The target was a phage gp6-like head-tail connector protein, or possibly one domain of it. The site lay mostly on its helices, with loop residues at the edge.

Target sequence: MLEKIKMSLRIKHTALDDELIDMIAAAKKDLARVGIINITDEDTLIIQAVKLYCKWHLNYESDADRYKEAYTSMAQSLSMSGDYSV

Starting binder, a 92-residue minibinder: SANILEAIAEIISRAKKIVTKYFKRGILSKEMYDKLIEFLDEFEKADEDEVEEYIERFEDLIEEMREKGANEKLVERLERFLKLLEILAKTM

Folding the sequences together gives this model.
């Protein structure tokens, strides 16, 4: 997960690794909070949602509002999916 | 953006599985099944520039399904996939 997030953020160093690890964990907790189950590091759509969460919280390219909207909409849509809910 | 195309392809793959499931259960006509699978196979191969056009065509195809009396749950599931595709397209 971490390396895919770093690639999406164009980060080639390790200075933010601990912060990113904590942010990935926070993203997974937020996905669980909205009712998403079976969260895995290998799920392409979970990875994409975590990327959006990280871009939002880091204000990636000064565009945090766009990433917040995209994350919130994606998390809500996934929580209603038969693949991620009871 | 290559990562977004991978996520789009995953959504399309899941859509094909659901469409096939409903066809095998006898709930979806062969005509509509063939049309949906042909379209989804095309969409899966789309370049970044083509994604919005395919999303519009997918919306039109779902509306055609509704007009022809397709199973309501199948239509709702495909509309959910369409919503995910629209969200991802806005981030390209």
């Amino acid at each position: 997960m971490l390396e895919k997030i770093k690639m999406s953020l164009r980060i080639k160093h390790t200075a933010l690794d601990d912060e990113l690890i904590d942010m990935i964990a926070a993203a997974k907790k937020d996905l669980a909070r909205v009712g998403i189950i079976n969260i895995t590091d290998e799920d392409t759509l979970i990875i994409q949602a975590v990327k959006l969460y990280c871009k939002w919280h880091l204000n990636y390219e000064s565009d945090a509002d766009r990433y917040k909207e995209a994350y919130t909409s994606m998390a809500q849509s996934l929580s209603m999916s038969g693949d991620y809910s009871v | 953006s290559a990562n977004i195309l991978e996520a789009i392809a995953e959504i399309i793959s899941r859509a094909k599985k659901i469409v096939t499931k409903y066809f095998k259960r006898g709930i979806l006509s062969k005509e509509m099944y063939d049309k949906l699978i042909e379209f989804l196979d095309e969409f899966e191969k789309a370049d970044e520039d083509e994604v919005e056009e395919y999303i519009e065509r997918f919306e039109d195809l779902i509306e055609e399904m509704r007009e022809k009396g397709a199973n309501e749950k199948l239509v709702e599931r495909l509309e959910r996939f369409l919503k995910l595709l629209e969200i991802l397209a806005k981030t390209m």

The binder's first helix met the target around Asp43, Thr44, Leu45 and Gln48, reaching Asp83 and Tyr84, while its fourth lay along the stretch from Arg66 to Met80. All structures and binding outcomes here were computed, and none was measured.

The first mutant was Arg80→Tyr/Ile87→Thr/Leu88→Lys. In the binder's fourth helix, Arg80 had touched target Met80 and hydrogen-bonded to its backbone, Ile87 had covered Ala70, Ser73 and Met74, and Leu88 had met Gln48 and Met74. The substitutions were expected to weaken binding, and the mutant could not be placed reliably. Polar side chains beside Met74 may have cost hydrophobic contact.

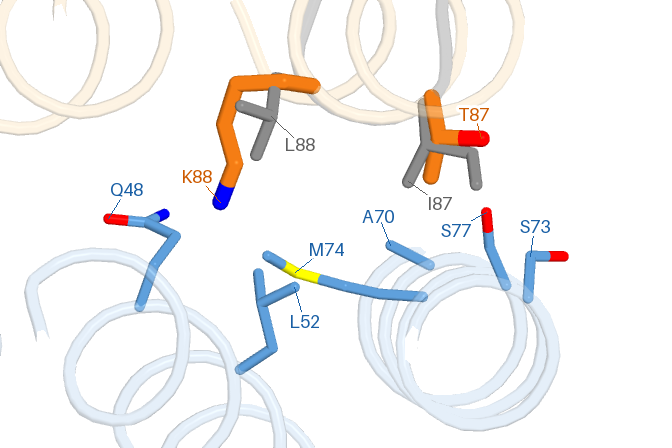
Leu88→Lys and Ile87→Thr on the earlier pose near target Gln48 and Met74, with old side chains gray, new ones orange and target residues blue. These views use one predicted model apiece and draw its polar contacts as dashes; the text follows the consensus of the predictions, so the two can differ.

Next came Ala7→Gln/Arg14→Lys/Arg57→Gln. In the first helix, Ala7 had touched target Gln48, while Arg14 had formed salt bridges with Asp43 and Asp83, leaned on Leu45 and Tyr84, and hydrogen-bonded to Tyr84. Arg57, in the third helix, had no lasting contact. The mutant was predicted to bind less strongly than the start, with an uncertain pose. Lysine kept the charge but may have lacked the reach of arginine's branched tip.

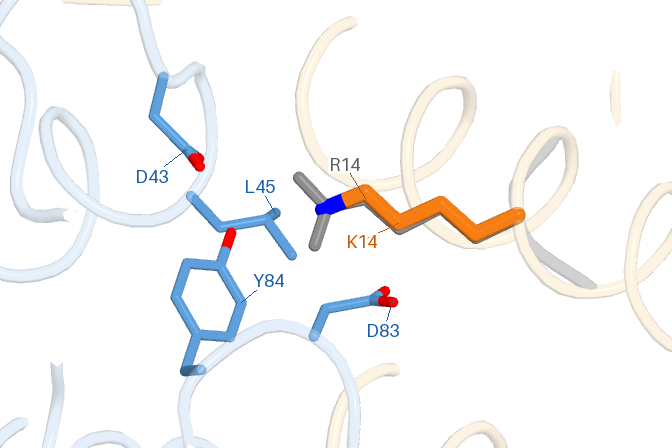
Arg14→Lys on the earlier pose, with target Asp43, Leu45, Asp83 and Tyr84.

In Asn3→Ser/Lys90→Trp, Asn3 had grazed target Gln48 and Lys51, and Lys90 had made a backbone hydrogen bond to Arg66. The modelled complex showed essentially unchanged binding, and the start was retained. Ser3 hydrogen-bonded to Gln48 and Lys51, and Trp90 rested against Arg66 and Tyr67, but binder Arg14 lost Leu45. Gains and losses may have cancelled.

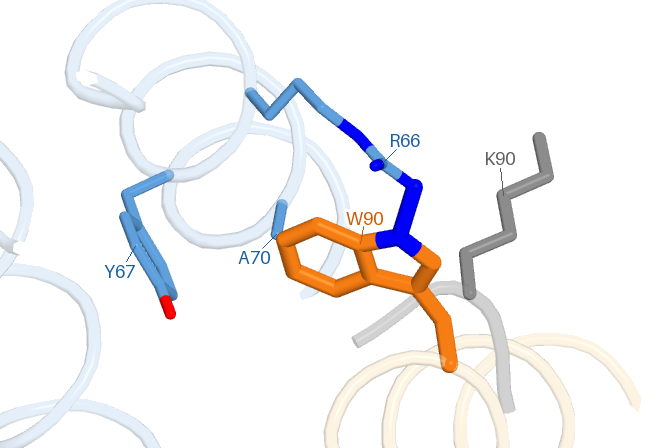
Lys90→Trp with target Arg66, Tyr67 and Ala70.

Arg80→Lys/Leu88→Phe changed the residues facing target Met80 and the Gln48–Met74 patch. The pair was predicted to be detrimental and gave no dependable pose. A rigid ring may have fitted poorly where leucine had sat, though Lys80 could also have been responsible.

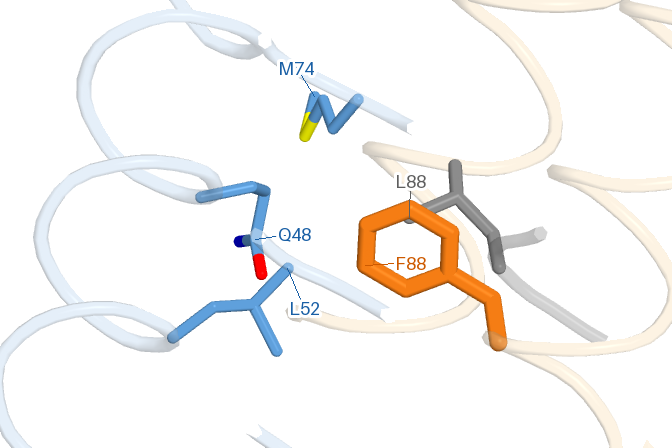
Leu88→Phe with target Gln48, Leu52 and Met74.

Ile4→Met/Arg14→Lys altered a marginal contact with target Gln48 and the arginine linking Asp43 to Asp83. It was expected to weaken binding, and its placement was unclear. Lys14 had now appeared in losing mutants with different partners, making it the likelier cause.

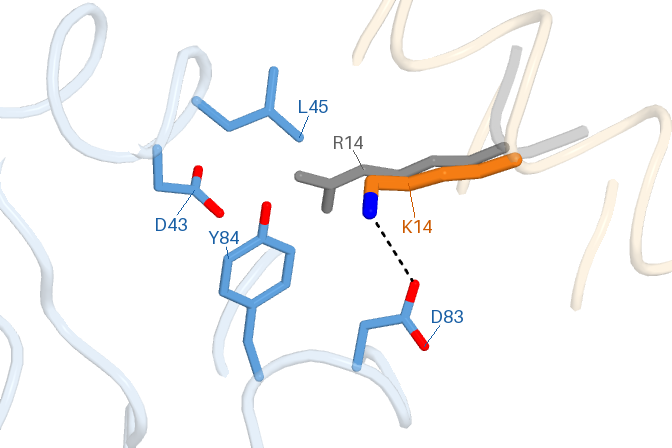
Arg14→Lys beside target Asp43, Leu45, Asp83 and Tyr84.

Asn3→Glu/Arg80→Met replaced the light touch on target Gln48 and Lys51 and the hydrogen bond to target Met80. This mutant was computed to bind more strongly and became the best design so far. Glu3 formed a salt bridge with Lys51, and the new methionine lay against the target's Met80. Charge pairing and a nonpolar match plausibly outweighed the contacts that binder Glu10, Ile87 and Leu88 lost with Thr44, Ala70 and Met74, respectively.

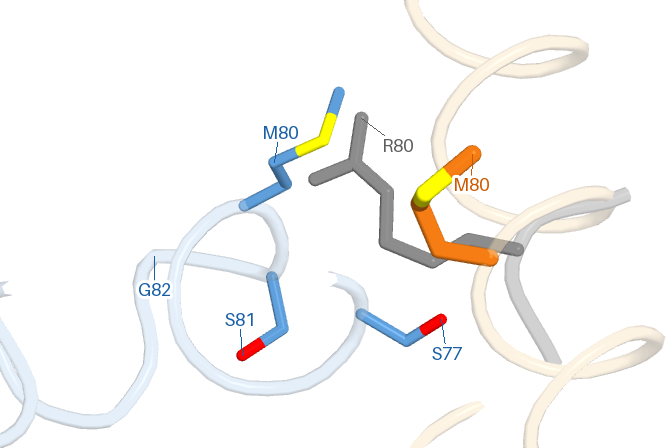
Arg80→Met with target Ser77, Met80, Ser81 and Gly82.

Arg14→Met/Thr91→Asp followed. Arg14 still held target Asp43, Asp83, Leu45 and Tyr84, while Thr91, at the end of the fourth helix, only brushed Leu52 and Arg66. The complex showed impaired predicted binding and no trustworthy pose. Methionine offered the aspartates no positive charge, a likely explanation.

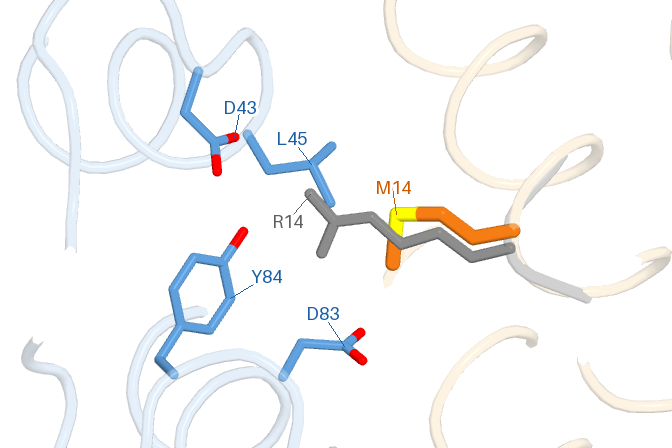
Arg14→Met on the earlier pose, with target Asp43, Leu45, Asp83 and Tyr84.

Arg14→Gln/Phe81→Tyr changed the same arginine and a fourth-helix ring that had just reached target Asp83. In the prediction it was strongly detrimental, and the pose was unresolved. Glutamine could donate hydrogen bonds but could not form salt bridges, which probably mattered between the aspartates.

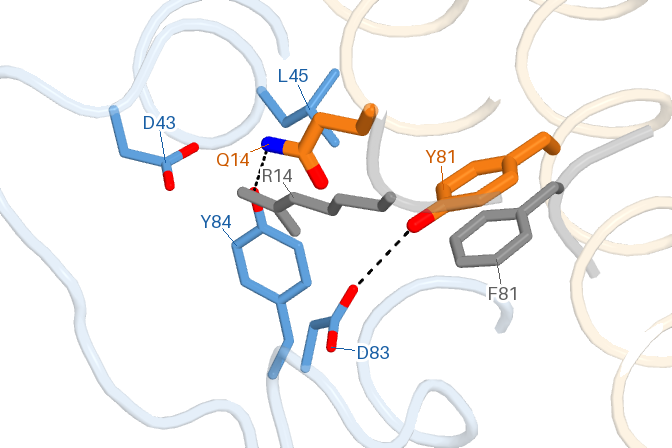
Arg14→Gln and Phe81→Tyr with target Asp43, Leu45, Asp83 and Tyr84.

In Phe81→Trp/Leu84→Ile, Phe81 had skimmed target Asp83, and Leu84 had sat against Met74, Ser77 and Leu78. The substitutions were expected to improve binding and were carried forward. Trp81 spread over Leu45, Ser81 and Asp83, while Ile84 kept Ser77 and Leu78 but lost Met74. The larger ring may have filled spare room, though neither change was tried alone.

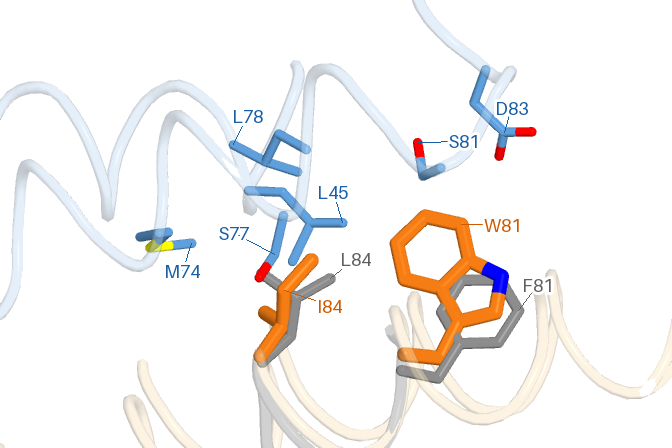
Leu84→Ile and Phe81→Trp with target Leu45, Met74, Leu78 and Asp83.

Met65→Ala/Met80→Ala shortened a third-helix residue with no stable target contact and the methionine facing the target's own Met80. The mutant was modelled as binding more strongly than the best design so far and replaced it. Ala80 touched target Met80 and Ser81, binder Glu76 reached Met80, and Ile84 and Leu88 regained Met74. A smaller side chain perhaps let the fourth helix settle closer. Ala65 stayed off the interface.

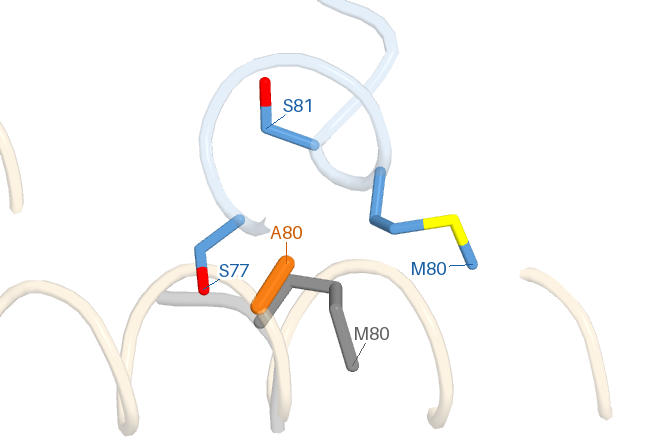
Met80→Ala with target Ser77, Met80 and Ser81.

In Glu67→Arg/Leu88→Val, the third-helix Glu67 had made no persistent contact, whereas Leu88 had met target Gln48 and Met74. The computed complex showed impaired binding. Neither new residue engaged the target, and fresh contacts elsewhere with Gln48, Tyr84 and Leu52 did not compensate. Valine was probably too short to span the gap.

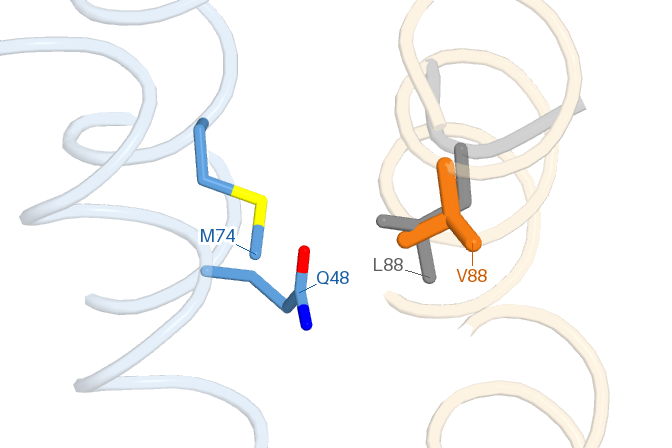
Leu88→Val with target Gln48 and Met74.

Ile18→Val/Arg57→Gln involved first- and third-helix residues without regular target contact. It was predicted to be about neutral and was not adopted. Neither replacement engaged the target, which suggested that Gln57 had contributed little to the second mutant's decline.

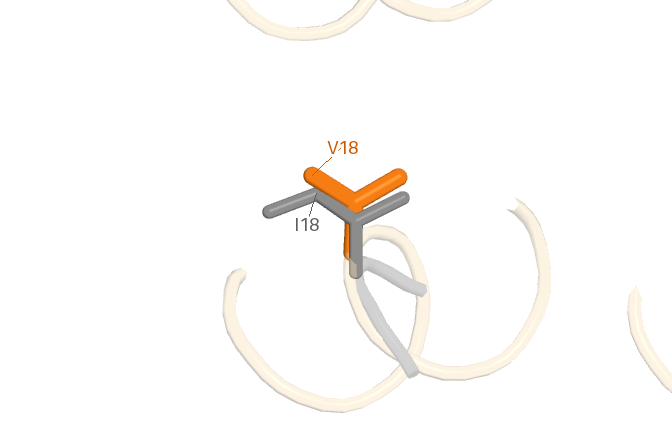
Ile18→Val, with no target residue close enough to draw.

Glu3→Tyr/Glu6→Thr/Arg14→Asp changed the partner of target Lys51, a faint contact with Thr44, and the partner of Asp43 and Asp83. It was expected to weaken binding greatly, and no reliable pose emerged. Asp14 likely repelled the target's aspartates, and Tyr3 could not keep the salt bridge to Lys51.

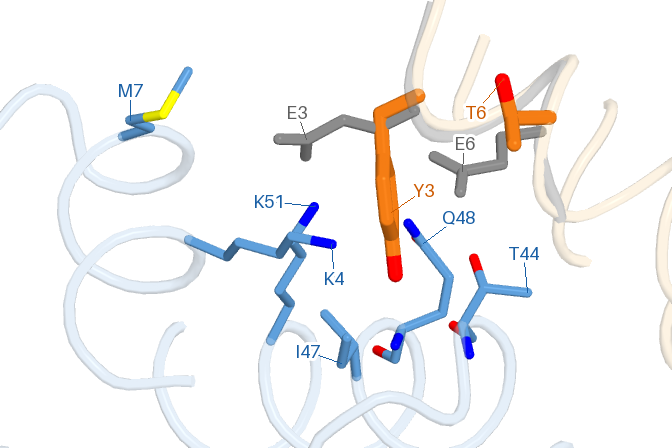
Glu3→Tyr and Glu6→Thr on the earlier pose, near target Thr44, Gln48 and Lys51.

In Ile4→Leu/Ile18→Val/Lys90→Ala, Ile4 had grazed target Gln48, Ile18 had been off the interface, and Lys90 had made its backbone hydrogen bond to Arg66. The mutant was predicted to bind more strongly and became the best design so far. Ala90 kept that bond, while Leu4 and Val18 made no lasting contact. Elsewhere, binder Glu3 hydrogen-bonded to Gln48, Ile87 regained Ala70 and Thr91 met Leu52. Removing a positive charge near Arg66 may have helped, but the new side chains' contacts did not explain the gain.

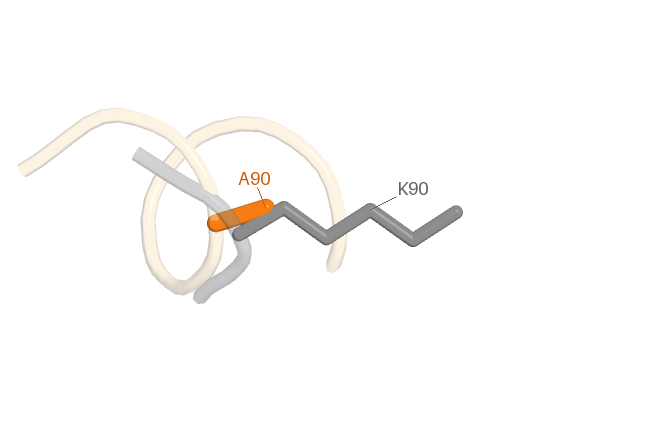
Lys90→Ala, with no target residue near enough to show.

Arg14→Lys/Lys17→Arg exchanged the arginine holding target Asp43, Asp83, Leu45 and Tyr84 with a first-helix lysine that had no firm contact. The modelled complex showed impaired binding. Both new residues paired with Asp83, and Lys14 touched Leu45 and Tyr84, but the Asp43 salt bridge and Tyr84 hydrogen bond were gone. Among other shifts, binder Leu88 lost Met74. Extra charge at Asp83 apparently could not replace a link across both aspartates.

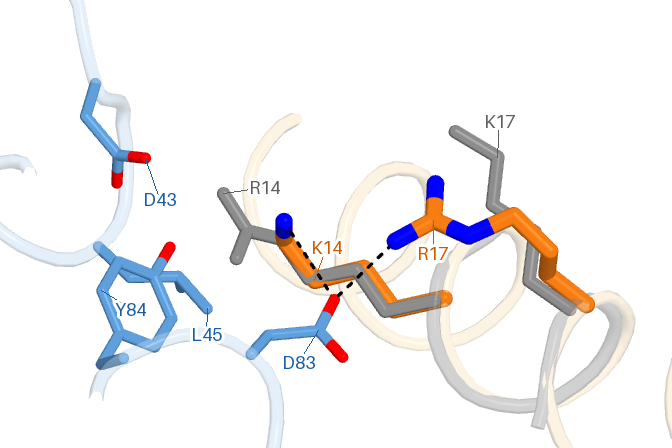
Arg14→Lys and Lys17→Arg with target Asp43, Leu45, Asp83 and Tyr84.

In Trp81→Tyr/Thr91→Asp, Trp81 had covered target Leu45, Ser81 and Asp83, and Thr91 had touched Leu52. The pair was predicted to be beneficial and was kept. Tyr81 gave up Leu45 but stayed on Ser81 and Asp83, hydrogen-bonding to the latter, and Asp91 formed a salt bridge with Arg66. These bonds seemingly outweighed the contacts that binder Glu3, Ile87 and Ala90 lost with Gln48, Ala70 and Arg66, respectively. Both residues had appeared in losing mutants that lacked Arg14, pointing to the missing arginine as the earlier problem.

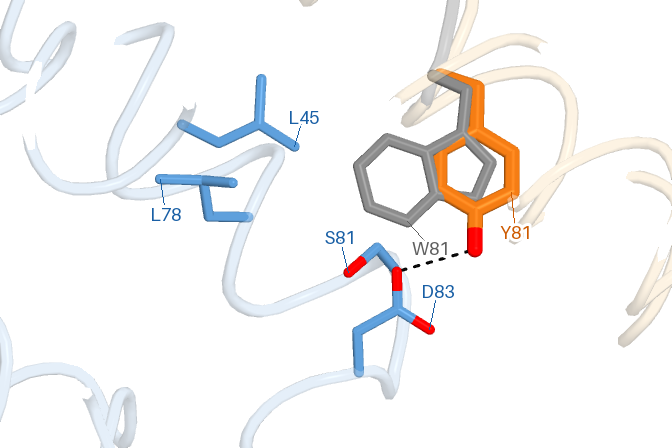
Trp81→Tyr with target Leu45, Leu78, Ser81 and Asp83.

That mutant was the best overall, with a confidently modelled interface and far better predicted binding than the start. It carried Asn3→Glu/Ile4→Leu/Ile18→Val/Met65→Ala/Arg80→Ala/Phe81→Tyr/Leu84→Ile/Lys90→Ala/Thr91→Asp.

Final sequence: SAELLEAIAEIISRAKKVVTKYFKRGILSKEMYDKLIEFLDEFEKADEDEVEEYIERFEDLIEEAREKGANEKLVERLEAYLKILEILAADM

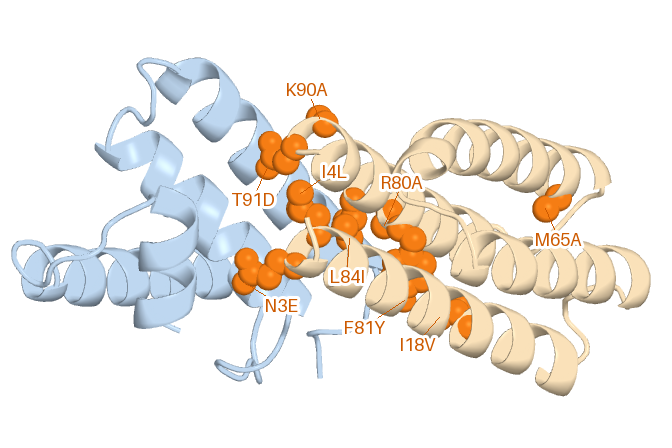
The final complex, with the target pale blue, the binder pale orange and side chains that differ from the start as orange spheres.

The predictions favored, most consistently, arginine at binder position 14, joining target Asp43, Asp83 and Tyr84. Every mutant with lysine, methionine, glutamine or aspartate there fared worse. They also favored aliphatic side chains along target Met74, supplied by Ile84, Ile87 and Leu88, with lysine, phenylalanine and valine at 88 appearing only in losing mutants. Binder Glu10 and Ile11 covered target Leu45.

Around this core, the models preferred a small nonpolar residue at binder position 80, rather than tyrosine or lysine, and a hydrogen-bonding ring at 81, which shared target Asp83 with binder Arg77. Acidic residues at 3 and 91 suited target Lys51 and Arg66. Because substitutions always came in groups, these preferences remained inferences, but the clearest things to avoid were replacing Arg14 and changing the size or polarity of Leu88.